# Designing a minibinder against an AlpA family regulator

A tryptophan sits one residue from the end of the target, an AlpA family phage regulatory protein from Acetobacter. The site includes its proline-containing tail, a helix bearing two aspartates, and neighboring loops.

Target sequence: MSKADGQTGKQRPTMPDWPRIMRREKAAQYLDISPSLLDREVASGRLPKPVQLTPTVRGWVRDDLDAMIDDLKNPMDPASDWI

Starting minibinder, 94 residues: SKAKKYLKEAKKLEREVEETPLDAKLLEKKLAKAKKLYAKLKKAGFIPPKAEKQIEMILAKIEKRKSSPAYPWFLKNLLKTLIAFLIVIAKRNQ

Computed backbone of the complex, before any changes:
Amino acid sequence: MSKADGQTGKQRPTMPDWPRIMRREKAAQYLDISPSLLDREVASGRLPKPVQLTPTVRGWVRDDLDAMIDDLKNPMDPASDWI
Amino acid sequence: SKAKKYLKEAKKLEREVEETPLDAKLLEKKLAKAKKLYAKLKKAGFIPPKAEKQIEMILAKIEKRKSSPAYPWFLKNLLKTLIAFLIVIAKRNQ
């Protein structure tokens, strides 16, 4: 049965926007990785640490995660043939 | 030679940046050193046009990221990439 059954399962891909500030679980979902992998990548320095935005709010800024992804999509390779 | 001198300078700066904490003021001092080395390599005629284009893109990204709360993380990573270009350029000209 394909009608309405998606409502009972709550589908993430139909969300129109992601929040501008994401805590651990949401940031991991945004990057499509597990929260445990997120923690390891932050500890290694391959991902930025969450930032303290207010005294009670800590998280990742979406624009920073997007910028990091843009850098990965277009790597600058100093060993390229142009040298 | 100048290329050998600049290669030593670039490798020293690479170690300095690796050891520098994620602090924008400290990292910007290293960026200033990298820019001076880039200018020396440019004056020496060592920089191919395609490498210059890539370096200018890195510098532009650093400027764009200054408004980011994660700026020190972006600065350290982009700075490492910039210095890697300077090392390769110096190596090819020694």

All structures and outcomes here reflect a computed view of the interface rather than an experiment. Each variant edits the binder and is compared with the parent sequence, the best design so far, which changes only where stated.

## Arg65His

Problem: Binder Arg65, in helix 3, lies against target Ala67 and forms a salt bridge with Asp71. Can histidine substitute?

Solution: The edit is predicted to be deleterious. No reliable pose emerges, but histidine, shorter and mostly uncharged, probably cannot maintain the salt bridge.

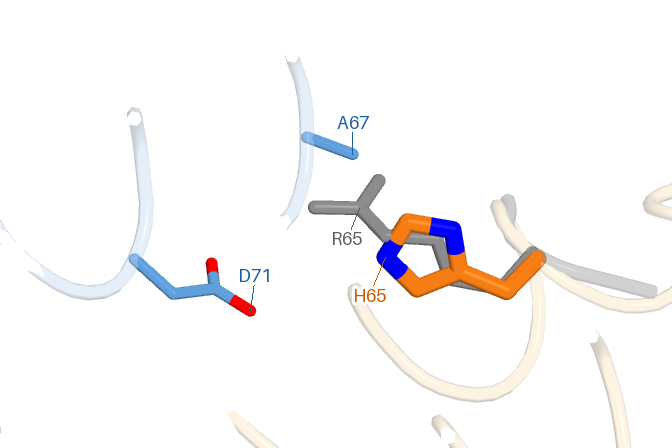
Arg65His, with the old side chain gray, the new one orange, and target Ala67 and Asp71 blue. Only one of the repeated predictions is pictured each time, with dashes for its possible hydrogen bonds; the discussion ignores those that don't recur across predictions.

## Arg65Trp and Ser68His

Problem: Arg65 pairs with target Asp71, while the binder's loop residue Ser68 hydrogen-bonds to target Asp64. What do two aromatic replacements do?

Solution: The variant comes out far behind in the prediction. Its placement is uncertain; lost charge and added bulk could both contribute.

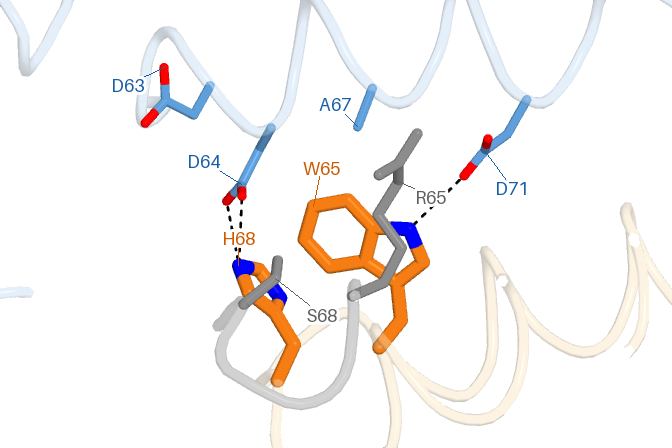
Arg65Trp and Ser68His with target Asp63, Asp64, Ala67 and Asp71.

## Pro48Ile and Ala70Arg

Problem: In the binder's loops, Pro48 grazes target Trp82 and Ala70 rests on target Asp64. How do larger residues fare?

Solution: A weaker binder is expected, with no dependable pose. Arginine may crowd Asp64 despite its complementary charge, though losing proline could also matter.

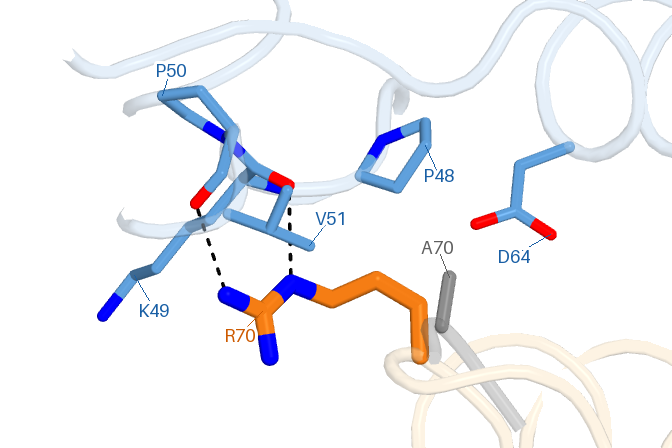
Ala70Arg with target Pro48, Lys49, Pro50, Val51 and Asp64.

## Arg65Phe and Phe74Ala

Problem: Arg65 bridges to target Asp71, and Phe74, in binder helix 4, covers target Asp64, Ala67 and Met68. What if the ring changes position?

Solution: The pair is predicted to be strongly deleterious. The arrangement is unresolved, plausibly because two holds on the target helix disappear together.

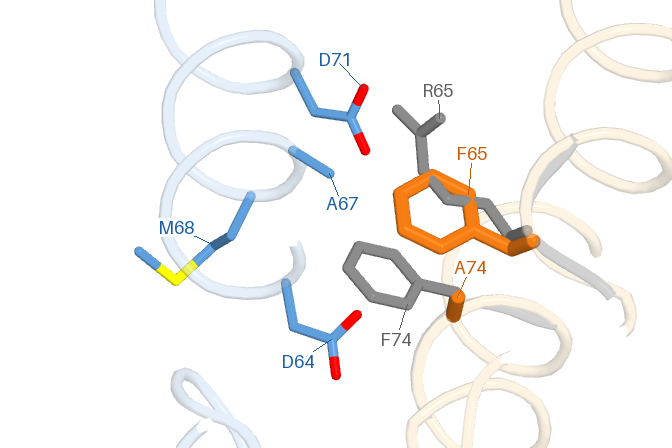
Arg65Phe and Phe74Ala, overlaid on the parent's pose, with target Asp64, Ala67, Met68 and Asp71.

## Phe74Tyr

Problem: Binder Phe74 meets target Asp64, Ala67 and Met68. Does adding a hydroxyl matter?

Solution: This variant is expected to be a much weaker binder. It has no trustworthy pose, but the hydroxyl may lack room or be costly to bury.

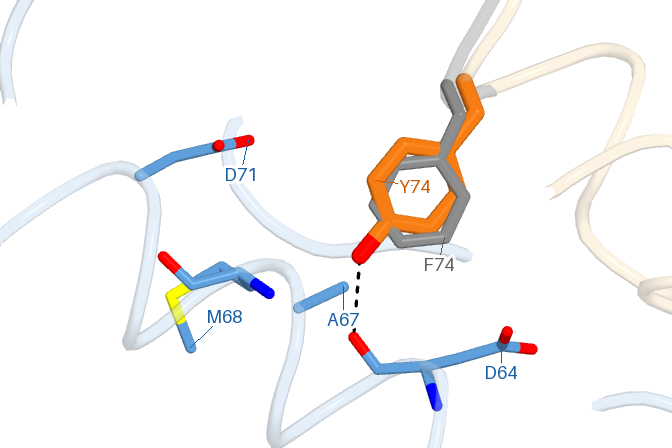
Phe74Tyr with target Asp64, Ala67, Met68 and Asp71.

## Ala84Val and Phe85Leu

Problem: In binder helix 4, Ala84 touches target Pro78, and Phe85 spans target Met76, Pro78 and Trp82. What happens when one grows and the other shrinks?

Solution: The pair is predicted to be neutral and is not kept. Both residues touch Pro78, and Leu85 retains Trp82 but loses Met76. Elsewhere, packing against target Ile83 disappears and a hydrogen bond to Trp82 appears, so the changes may cancel.

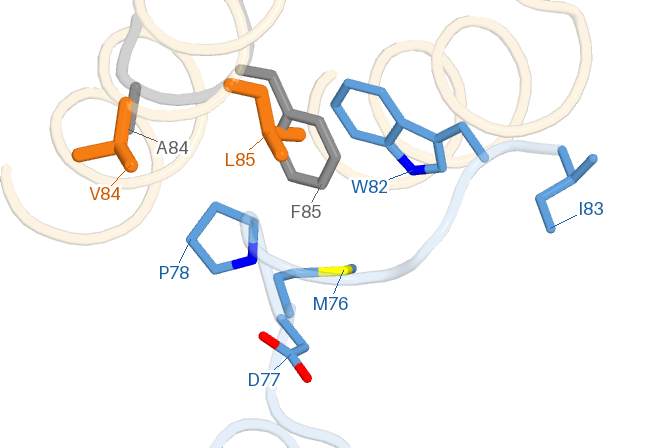
Ala84Val and Phe85Leu with target Met76, Pro78, Trp82 and Ile83.

## Lys50Gly and Phe74Val

Problem: Binder Lys50 leans on target Trp82, and Phe74 on the target helix. What follows from trimming both?

Solution: The prediction puts this variant far behind, without a settled pose. Valine may underfill the ring's space, and glycine may loosen helix 3.

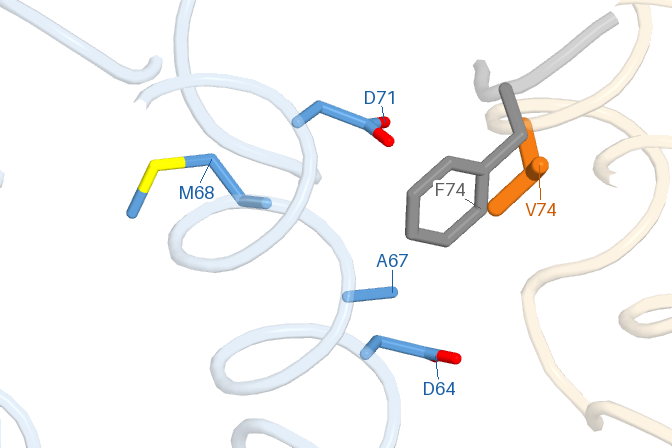
Phe74Val with target Asp64, Ala67, Met68 and Asp71.

## Glu56Gln and Met57Gln

Problem: In binder helix 3, Glu56 has no consistent partner, while Met57 touches target Met76. How do two glutamines compare?

Solution: They are predicted to be beneficial, and both enter the parent sequence. Gln56 remains unengaged, Gln57 keeps Met76, and binder Gln54 gains a hydrogen bond to target Trp82. Some other packing against target Met76, Pro78 and Ile83 is lost. The contacts do not clearly explain the gain, and neither edit is isolated.

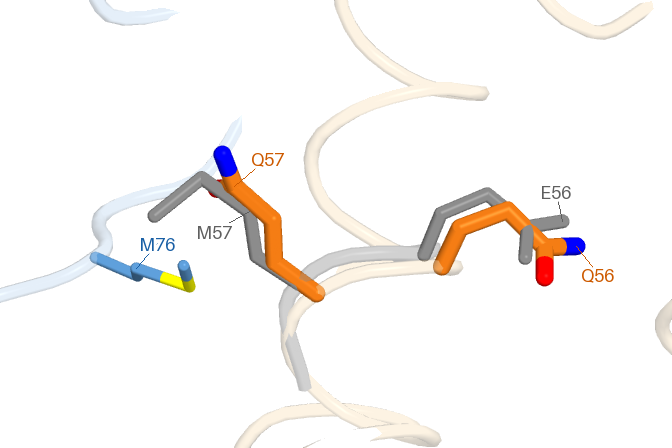
Glu56Gln and Met57Gln with target Met76.

## Pro69Ala

Problem: The binder's loop residue Pro69 sits against target Val51. What does alanine do here?

Solution: The variant comes out ahead in the prediction and becomes the parent sequence. Ala69 still touches Val51. Removing the proline ring may let the loop settle better, and it frees a backbone NH.

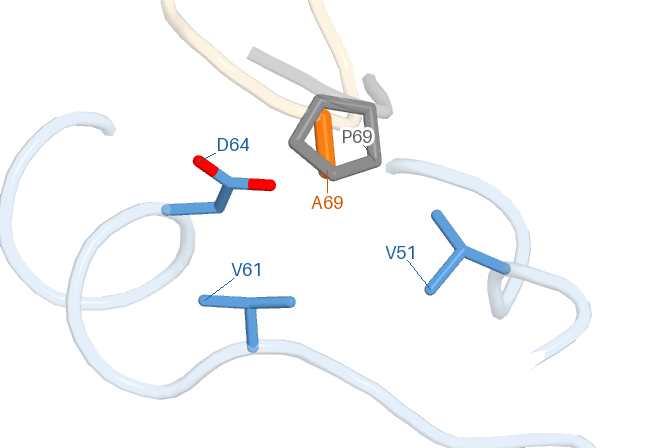
Pro69Ala with target Val51, Val61 and Asp64.

## Trp73Gln and Asn77Lys

Problem: Binder Trp73, in helix 4, nestles against target Arg46, Leu47, Pro48 and Met68, hydrogen-bonding to the Gly45 and Leu47 backbone. Binder Asn77 brushes Gly45. How do glutamine and lysine fare?

Solution: Much weaker binding is expected. Gln73 shifts to target Lys49, touching it and bonding to its backbone, while Lys77 only skims target Gly45 and Met68. Losing the broad indole surface is the likely cost, though the edits are not separated.

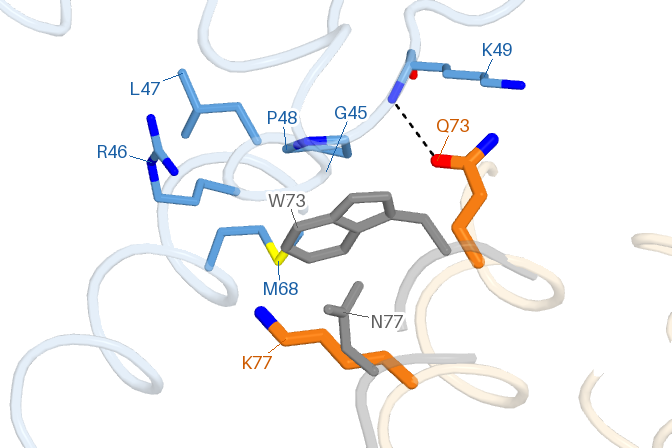
Trp73Gln and Asn77Lys with target Gly45 through Lys49 and Met68.

## Ile58Val and Arg65Tyr

Problem: Binder Ile58 contacts target Met76, and Arg65 contacts target Ala67 and Asp71. What is the effect of valine and tyrosine?

Solution: Together they are predicted to be strongly deleterious. Val58 keeps Met76 and Tyr65 keeps Ala67, but the salt bridge vanishes and packing thins elsewhere. The missing charge probably contributes.

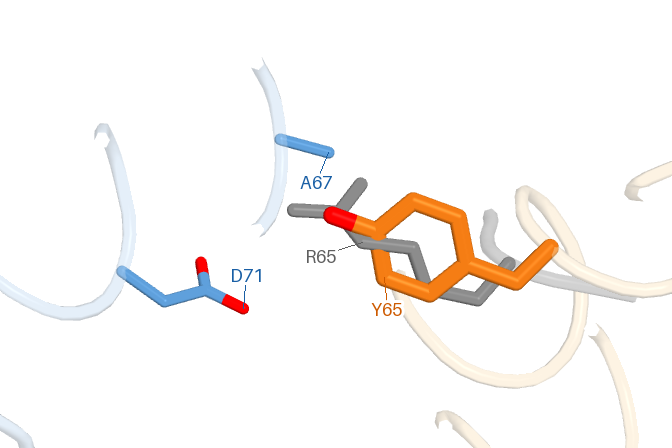
Arg65Tyr with target Ala67 and Asp71.

## Lys61Tyr

Problem: Binder Lys61 forms a salt bridge with target Asp71 and, in this comparison, touches Met76. Can tyrosine take over?

Solution: The variant comes out behind in the prediction. Tyr61 touches and hydrogen-bonds to Asp71, while binder Ser68 loses its bond to target Asp64. A neutral hydroxyl seems a poorer partner for the carboxylate than a positive charge.

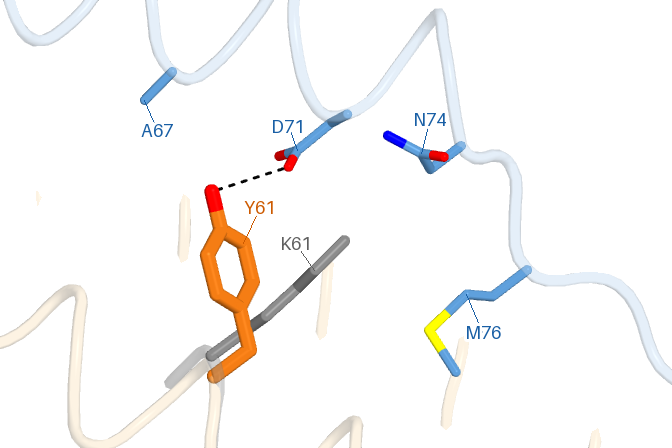
Lys61Tyr with target Ala67, Asp71, Asn74 and Met76.

## Leu22Ile and Ser68Ala

Problem: In the binder's loops, Leu22 grazes target Lys49 and Ser68 hydrogen-bonds to target Asp64. What comes of editing both?

Solution: This variant is expected to be a stronger binder, and both edits carry forward. Ile22 has no lasting contact and Ala68 only brushes Asp64, but the backbone of binder Ala69 now bonds to that aspartate. This exchange may seat the loop better, although Ile22 could contribute.

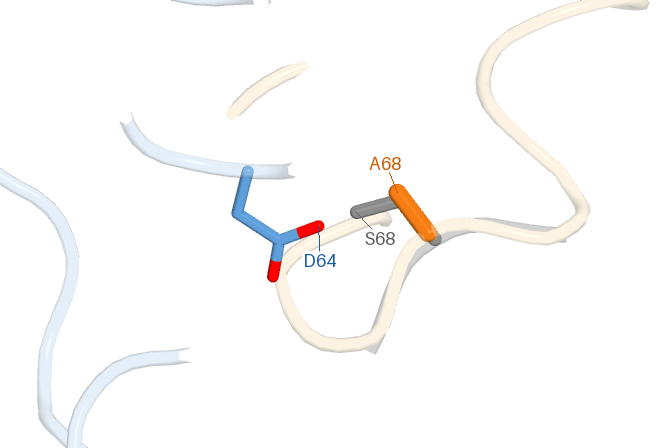
Ser68Ala with target Asp64.

## Arg65Glu and Ile89Asp

Problem: Binder Arg65 pairs with target Asp71, and Ile89, in helix 4, lies against target Trp82. How do two acids fare?

Solution: They come out far behind in the prediction, with no convincing pose. Glu65 probably repels Asp71, while Asp89 puts charge into a hydrophobic contact.

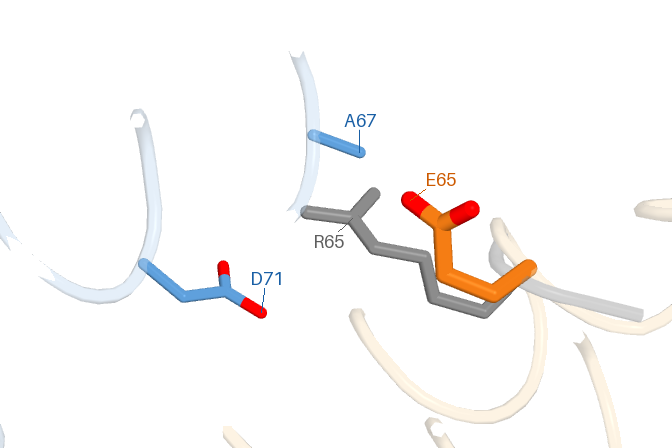
Arg65Glu, overlaid on the parent's pose, with target Ala67 and Asp71.

## Pro48Leu and Ala68Asn

Problem: Binder Pro48 now rests on target Trp82, and Ala68 lightly touches target Asp64. What do leucine and asparagine change?

Solution: The pair is predicted to be deleterious. Asn68 hydrogen-bonds to Asp64, and target Ile83 gains a glancing contact from Leu48 and a backbone bond from binder Arg92. However, Trp82 loses its contacts with binder positions 48, 54, 88 and 89, which likely outweighs those gains.

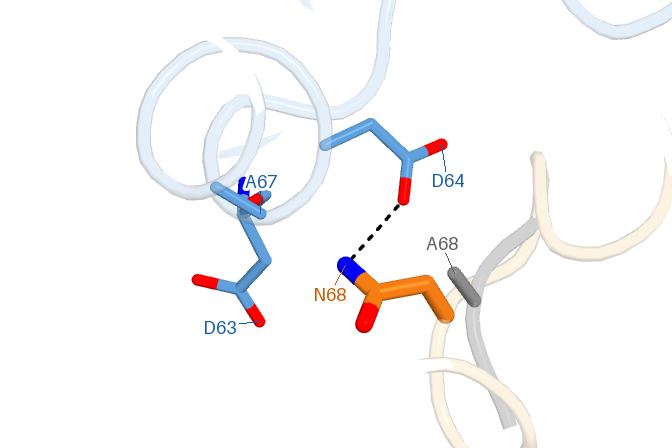
Ala68Asn with target Asp63, Asp64 and Ala67.

## Lys61His and Trp73Ile

Problem: Binder Lys61 pairs with target Asp71, while Trp73 engages target Gly45 through Pro48 and Met68. Can histidine and isoleucine fill these roles?

Solution: A far weaker binder is expected. Its placement is unclear, but histidine probably weakens the charge pairing, and isoleucine lacks the indole's breadth and hydrogen-bond donor.

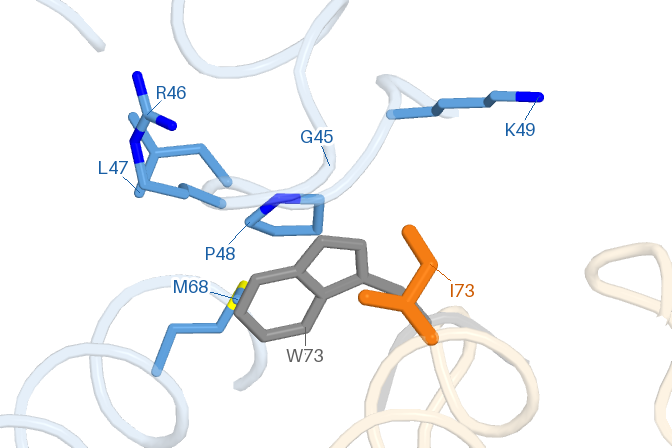
Trp73Ile with target Gly45 through Lys49 and Met68.

## Arg65Phe and Phe85Met

Problem: Binder Arg65 meets target Ala67 and Asp71, and Phe85 covers target Met76, Asp77, Pro78 and Trp82. How do these nonpolar replacements compare?

Solution: The variant comes out far behind in the prediction. Phe65 keeps only Ala67, while Met85 retains all but Asp77. The lost salt bridge is again a likely cause, though methionine may add to the cost.

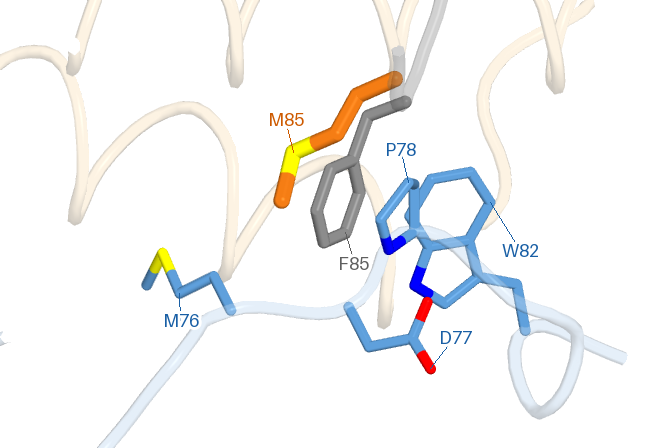
Phe85Met with target Met76, Asp77, Pro78 and Trp82.

## What this target wants from a binder

The best design carries Leu22Ile, Glu56Gln, Met57Gln, Ser68Ala and Pro69Ala. It comes out far ahead of the start in the prediction, with a confidently modelled interface.

Final sequence: SKAKKYLKEAKKLEREVEETPIDAKLLEKKLAKAKKLYAKLKKAGFIPPKAEKQIQQILAKIEKRKSAAAYPWFLKNLLKTLIAFLIVIAKRNQ

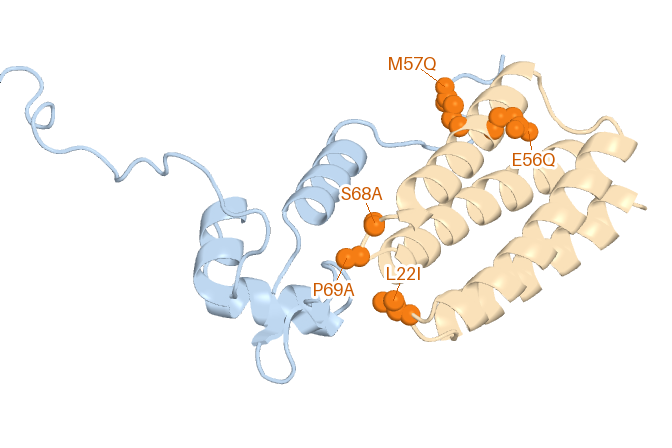
The final complex, with the target pale blue, the binder pale orange, and changed side chains as orange spheres.

The predictions favor long, positive side chains at binder positions 61 and 65, facing target Asp71. They also favor tryptophan at 73, against the target's Gly45 loop and Met68, and phenylalanine at 74, against the target helix. Alanines at binder positions 68 to 70 appear to let the backbone bond to target Asp64.

Along the target's tail, the favored surface is mostly nonpolar: binder Ile58 and Phe85 meet Met76, while binder Pro48, Phe85, Val88 and Ile89 surround Trp82, with Gln54 adding a hydrogen bond. Leucine at 85 appears tolerated alongside valine at 84.

The predictions argue against removing either positive charge, replacing Trp73, adding even a hydroxyl to Phe74, enlarging binder residues 68 to 70, or uncovering target Trp82, although several of these lessons rest on paired edits.